# Editing a minibinder against a Hyphomicrobiales outer membrane protein

The target was an outer membrane protein from Hyphomicrobiales: MSHAIQVREAHFPGRAPIDAYGNGGFRFADMSHQGSIICVPSGVYGIDMVGPMPSRDDISRILQEADEIEIFLIGTGIELLRLPEELRVVLWEKRISTDTMSTGAAVRTFNVLLSENRAVAALLFAVE

The starting minibinder had this sequence: SKVSKKEVENLLKEGDWDIKSLKQLEHLVRFLRKILKILKKKGKDKKNVEFYSRALKVLEEYLEEVKKEFKKKGIKQ

Predicted starting complex, target first:
Amino acid sequence: MSHAIQVREAHFPGRAPIDAYGNGGFRFADMSHQGSIICVPSGVYGIDMVGPMPSRDDISRILQEADEIEIFLIGTGIELLRLPEELRVVLWEKRISTDTMSTGAAVRTFNVLLSENRAVAALLFAVE
Amino acid sequence: SKVSKKEVENLLKEGDWDIKSLKQLEHLVRFLRKILKILKKKGKDKKNVEFYSRALKVLEEYLEEVKKEFKKKGIKQ
Repeated sequence: MSHAIQVREAHFPGRAPIDAYGNGGFRFADMSHQGSIICVPSGVYGIDMVGPMPSRDDISRILQEADEIEIFLIGTGIELLRLPEELRVVLWEKRISTDTMSTGAAVRTFNVLLSENRAVAALLFAVE
Repeated sequence: SKVSKKEVENLLKEGDWDIKSLKQLEHLVRFLRKILKILKKKGKDKKNVEFYSRALKVLEEYLEEVKKEFKKKGIKQ
């Protein structure tokens, strides 16, 4: 069996609403993903997060696509958590409005803003 | 003002907002103001504007009631 070099690809190339969440995953574009996801203009990608607080590396794709993002929603699981100062500064310097909330609230708000054709991105920590 | 606890509960459930502290409620109110501003600036969907406007009004009033209760009891916010 030939082993191609595995390159992390988008689960869905483009924007899609989040149809369901729970049981440690998300459903979108008639697909299911176990684990956390990051939704950006270029696609929906899986993201490997141990806990609900994103690291600088976890938001790298947001920063790469910053010119196409006006608001970035962060679903931190069940509990509302405040981003560390250094992440807030980096995002502010990119002119991205950022808010943290429960994953469920982030999903709802993401879908609303997406349906209004707004430049919204989201990082969604999976919940049960 | 006398905000209905049931109305608050229903709105929090509908928005999937899990609020357990004064700080979380303050954060939600700021968030609702931000989202509403975005929707009104370019949005045309009256249903979404109506929902967030109603949520903001109710939860702002609830926040003021909670703040008053904290001050009456001498509890740090």

Every structure and every effect on binding described here came from computation, not from experiment.

## The binder's second and third helices

When it came to Asn48 to Thr, in the binder's third helix, predicted binding got worse. Neither this design nor the starting one could be placed reliably on the target, so contacts offered no explanation. The starting sequence remained the baseline, the best design so far and the one on which the next edit was made.

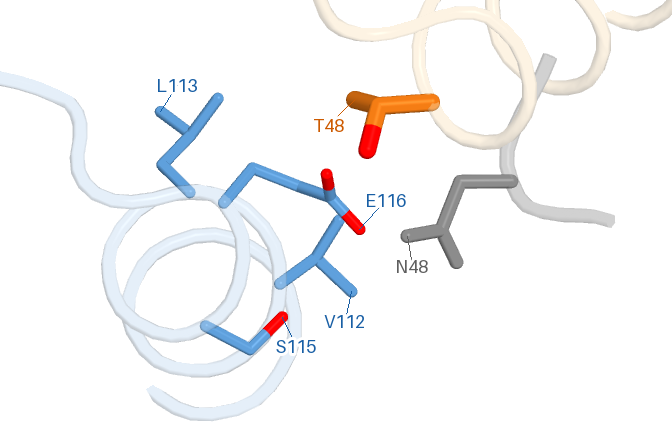
Binder Asn48 to Thr, with the old side chain in gray, the new one in orange and target Val112, Leu113, Ser115 and Glu116 in blue. Dashes in these pictures mark polar contacts in a single prediction; only those that persist from model to model count as bonds in the text.

The computed outcome of Lys34 to Phe, in the second helix, was a loss of binding. A flexible, charged side chain gave way to an aromatic ring, but with the binder's placement still uncertain, the loss could not be traced to a contact.

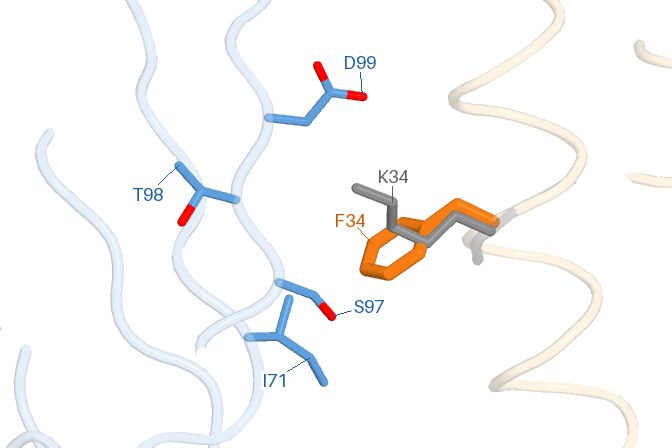
Binder Lys34 to Phe, with target Ile71, Ser97, Thr98 and Asp99.

Computationally, the binder carrying Ile35 to Trp bound less favorably than the baseline. Tryptophan may have been too bulky for this spot on the second helix, though there was no trustworthy complex in which to check.

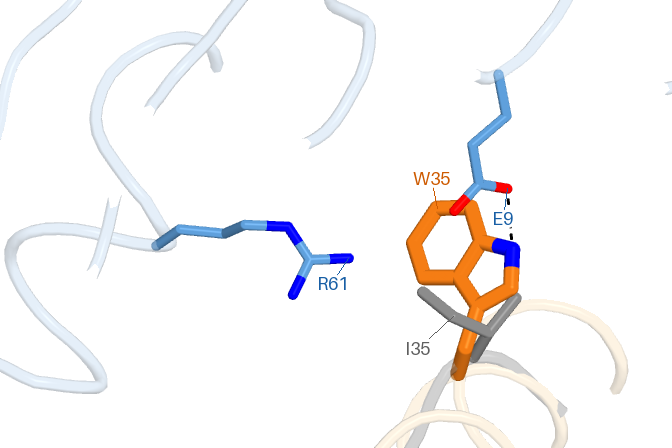
Binder Ile35 to Trp, with the old binder superimposed on the new pose and target Glu9 and Arg61 drawn.

## Around the binder's loops

For predicted binding, Gly43 to Glu was harmful. The edit added negative charge and reduced backbone freedom in the loop between the second and third helices. Either could have mattered, but the binding mode stayed unresolved.

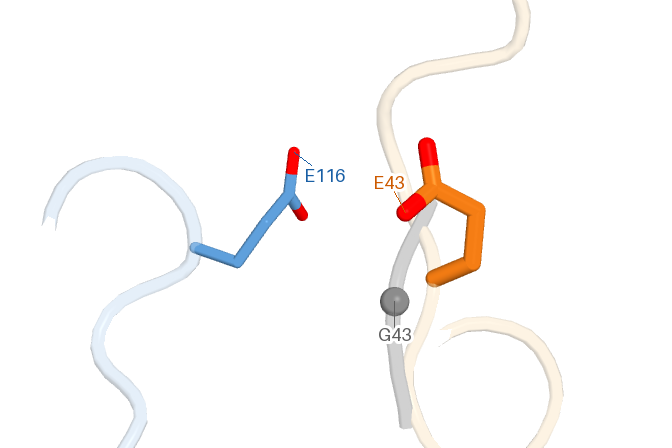
Binder Gly43 to Glu, with target Glu116.

As for Asp45 to Asn, in the same loop, modelled binding stayed about where it was. Removing the negative charge while keeping a similar shape did not settle the binder on the target, and the edit was not kept.

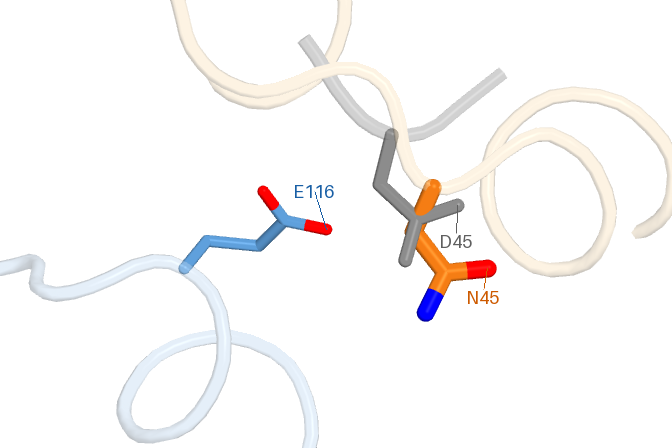
Binder Asp45 to Asn, with target Glu116.

The result of Phe51 to Asp, in the third helix, was a predicted loss of binding. Aspartate lacks the ring's hydrophobic surface and is a poor helix former, but no dependable contacts were available to tell these possible causes apart.

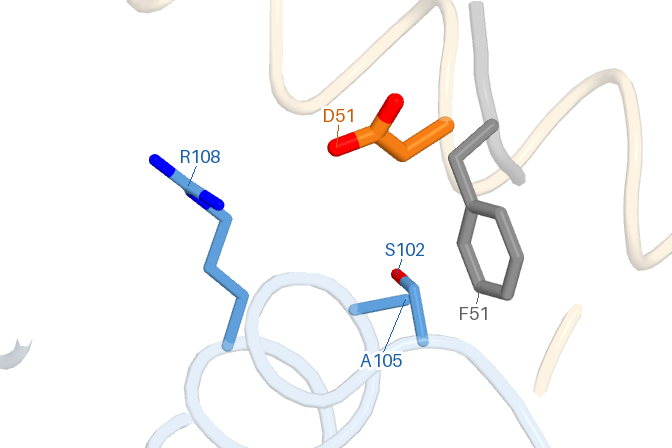
Binder Phe51 to Asp, with the old binder superimposed on the new pose and target Ser102, Ala105 and Arg108 drawn.

In the calculations, the design carrying Gly15 to Ala, at the end of the first helix, compared unfavorably with the baseline. Its position on the target was again uncertain, leaving the cost of the added methyl group unexplained. The baseline was still the starting sequence.

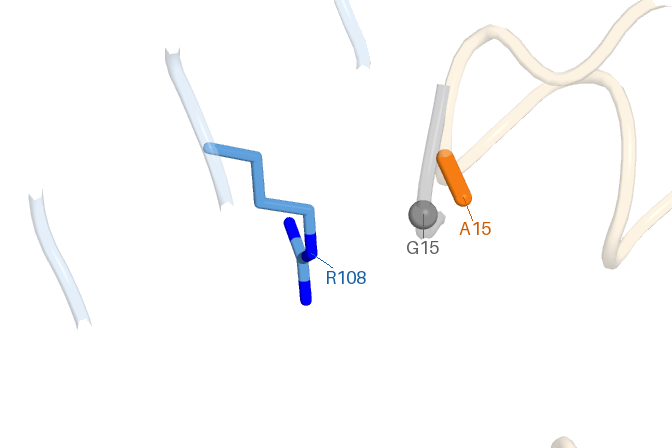
Binder Gly15 to Ala, with target Arg108.

For binding to the target, Asp45 to Lys was predicted to be beneficial. The binder now took up a well-defined position, with Lys45 resting against target Glu116 and hydrogen bonding to it through its own backbone. Since neutral asparagine had made little difference, the gain probably owed more to lysine's length or positive charge than to removal of the acid alone. This design became the baseline.

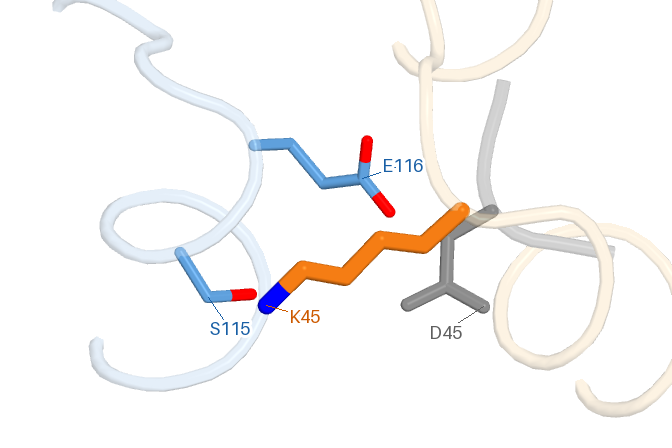
Binder Asp45 to Lys, with target Ser115 and Glu116.

When it came to the neighboring edit, Lys44 to Gly, predicted binding got much better. The backbone of Lys44 had formed a hydrogen bond with target Glu116, whereas glycine only grazed target Glu116 and Arg118, so its own contacts did not account for the gain. Glycine allows backbone angles that other residues resist, and it may have let the loop sit more comfortably. Consistent with that, binder Lys45 now also reached the backbone of target Ser115. The edit was carried forward.

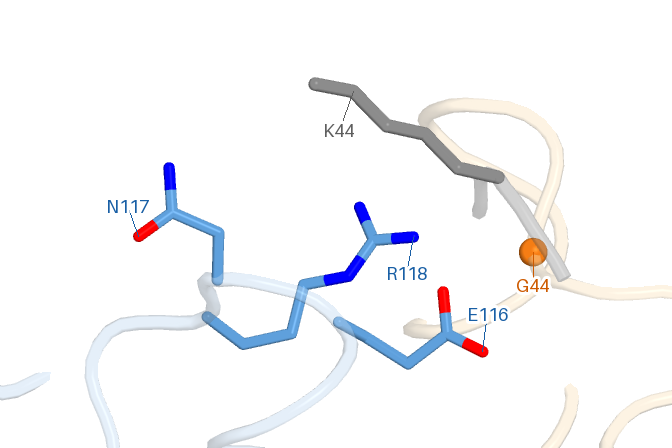
Binder Lys44 to Gly, with target Glu116, Asn117 and Arg118.

The modelled outcome of Lys45 to Asn was weaker binding. Asparagine preserved the backbone hydrogen bond to target Glu116, but lost both the packing against that residue and the hydrogen bond to the backbone of target Ser115. The shorter, neutral side chain apparently could not do lysine's work, and Lys45 stayed.

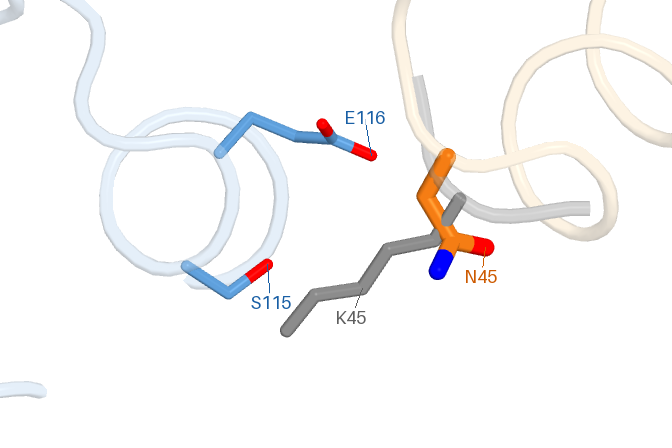
Binder Lys45 to Asn, with target Ser115 and Glu116.

## The two ends of the second helix

Computationally, the binder carrying Lys23 to Glu bound more favorably than the baseline. Lysine, early in the second helix, had made no lasting contact with the target, while glutamate formed a salt bridge with target Arg82. Reversing the charge likely turned an unfriendly neighbor into a partner. Glu23 joined Gly44 and Lys45 in the baseline.

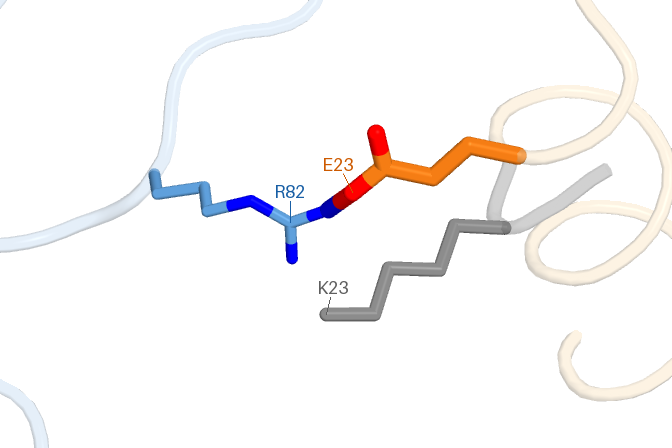
Binder Lys23 to Glu, with target Arg82.

For predicted binding, Leu39 to Asp, near the other end of that helix, was very harmful. Leucine had lain against target Glu116, with its backbone hydrogen bonded to target Arg118. With aspartate, the binder could no longer be placed with confidence at all. Losing a hydrophobic side chain and setting an acid beside a target glutamate plausibly both contributed. The edit was dropped.

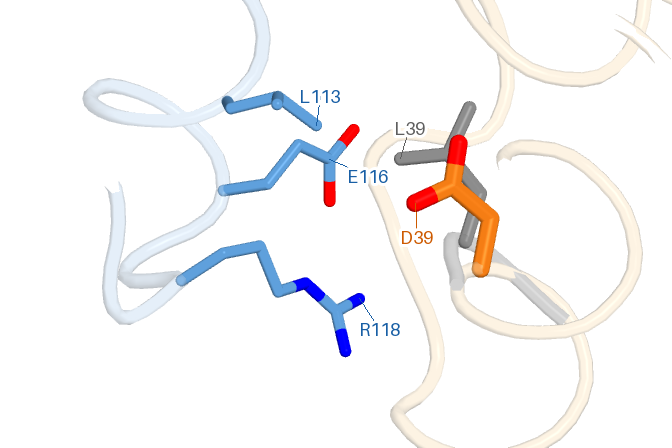
Binder Leu39 to Asp, with the variant superimposed on the earlier design's pose and target Leu113, Glu116 and Arg118 drawn.

With Glu23 to Asp, computed binding stayed roughly where it was. The shorter acid lost the salt bridge to target Arg82 and found no stable partner, while elsewhere binder Asp16 came to rest against target Ala105. That contact, or a looser attraction to the arginine, may have offset the loss. The baseline kept Glu23.

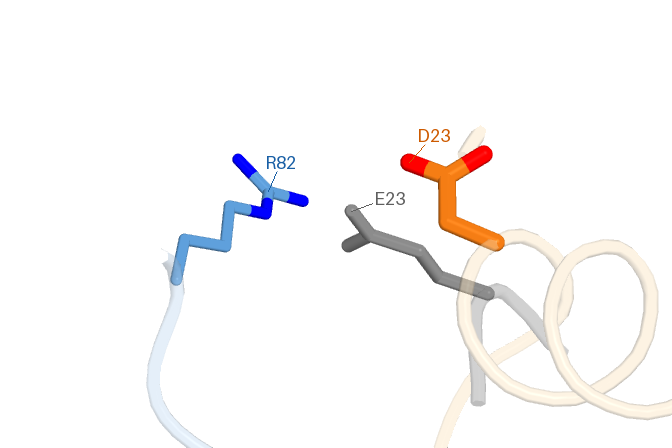
Binder Glu23 to Asp, with target Arg82.

## Along the target helix from Gly104 to Glu116

The outcome of Tyr52 to Phe, in the binder's third helix, was a loss of predicted binding. Both rings packed against target Val112, so the contacts did not explain the difference. The hydroxyl may have helped the binder's own structure or its solvation. Tyr52 was retained.

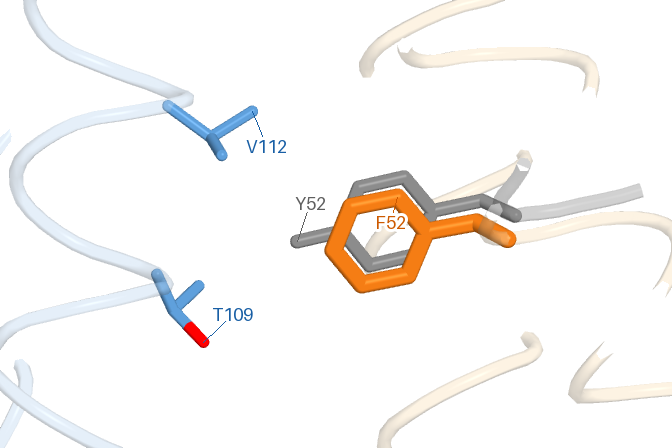
Binder Tyr52 to Phe, with target Thr109 and Val112.

In the model, the binder carrying the loop edit Lys45 to His bound less well than the baseline. Histidine kept the packing and the backbone hydrogen bond with target Glu116 but, like asparagine, missed the backbone of target Ser115. This suggested that packing alone could not replace lysine's long reach and charged tip, and the baseline was unchanged.

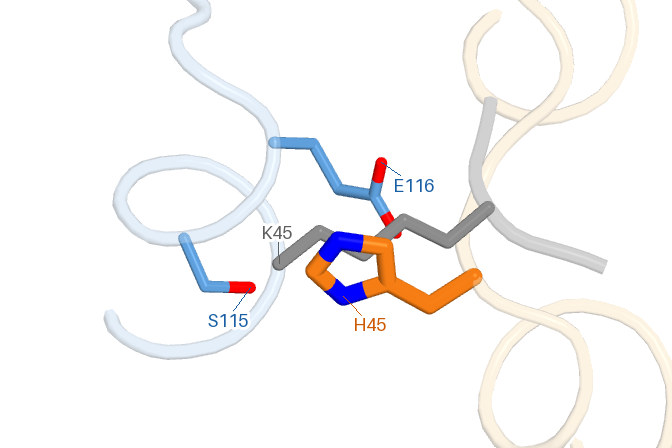
Binder Lys45 to His, with target Ser115 and Glu116.

For modelled binding, Gly15 to Leu, at the end of the first helix, was beneficial. Like glycine, leucine only brushed target Ala105 and Arg108. The new contacts lay in the adjoining loop, where binder Asp16 hydrogen bonded to target Ser102 and packed against target Ala105, and binder Trp17 settled against target Met101. Leucine may therefore have acted indirectly, by repositioning that loop. A simple preference for helix seemed an insufficient explanation, because alanine had fared worse than glycine here, although on a different baseline. The edit was kept.

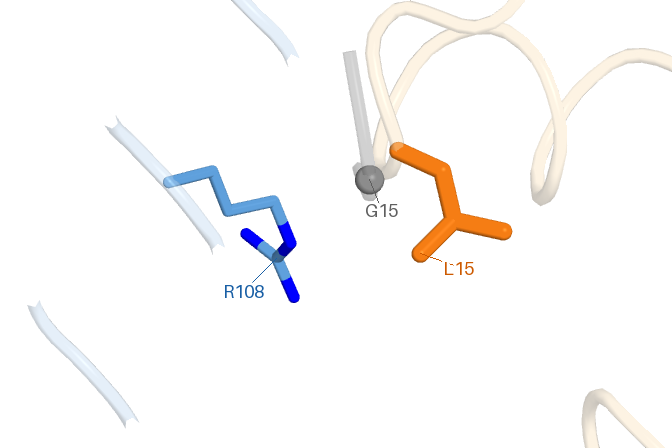
Binder Gly15 to Leu, with target Arg108.

## The whole interface

The best design overall combined Gly15 to Leu, Lys23 to Glu, Lys44 to Gly and Asp45 to Lys, and was predicted to bind far better than the start.

Its sequence was: SKVSKKEVENLLKELDWDIKSLEQLEHLVRFLRKILKILKKKGGKKKNVEFYSRALKVLEEYLEEVKKEFKKKGIKQ

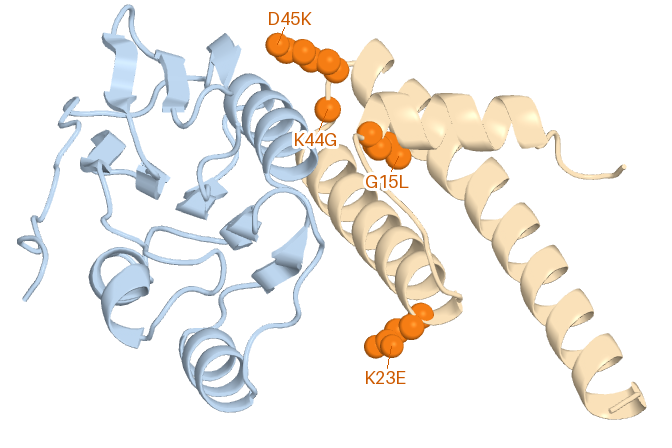
The whole final complex, with the target in pale blue, the binder in pale orange and the side chains that differ from the start as orange spheres.

The predictions favored a hydrophobic center supplied by the binder's second helix. In the final complex, Phe31 covered target Leu73, Asp99, Met101 and Thr109, Ile35 met target Thr109 and Leu113, Ile38 lay against target Ile71 and Arg118, and Leu39 leaned on target Glu116. Binder aromatics flanked this center, with Trp17 on target Met101 and Ala105, and Phe51 on target Arg108.

Around it, the favored design matched charges. Binder Glu14 and Glu23 paired with target Arg108 and Arg82, respectively, and binder Lys34 and Lys41 with target Asp99 and Glu70, although aspartate served about as well at position 23. Hydrogen bonds joined binder Asp16 to target Ser102, binder His27 to target Asp99, and binder Asn48 to target Glu116. The models also preferred a long, positive side chain at binder position 45, along with glycine at 44 and leucine at 15, two residues that hardly touched the target themselves.

Above all, the predictions argued against aspartate in place of binder Leu39. They also disfavored the shorter side chains tried at 45 and removal of the Tyr52 hydroxyl. With less structural support, since these edits were made on a binder of uncertain placement, they advised against alanine at 15, phenylalanine at 34, tryptophan at 35, glutamate at 43, threonine at 48 and aspartate at 51.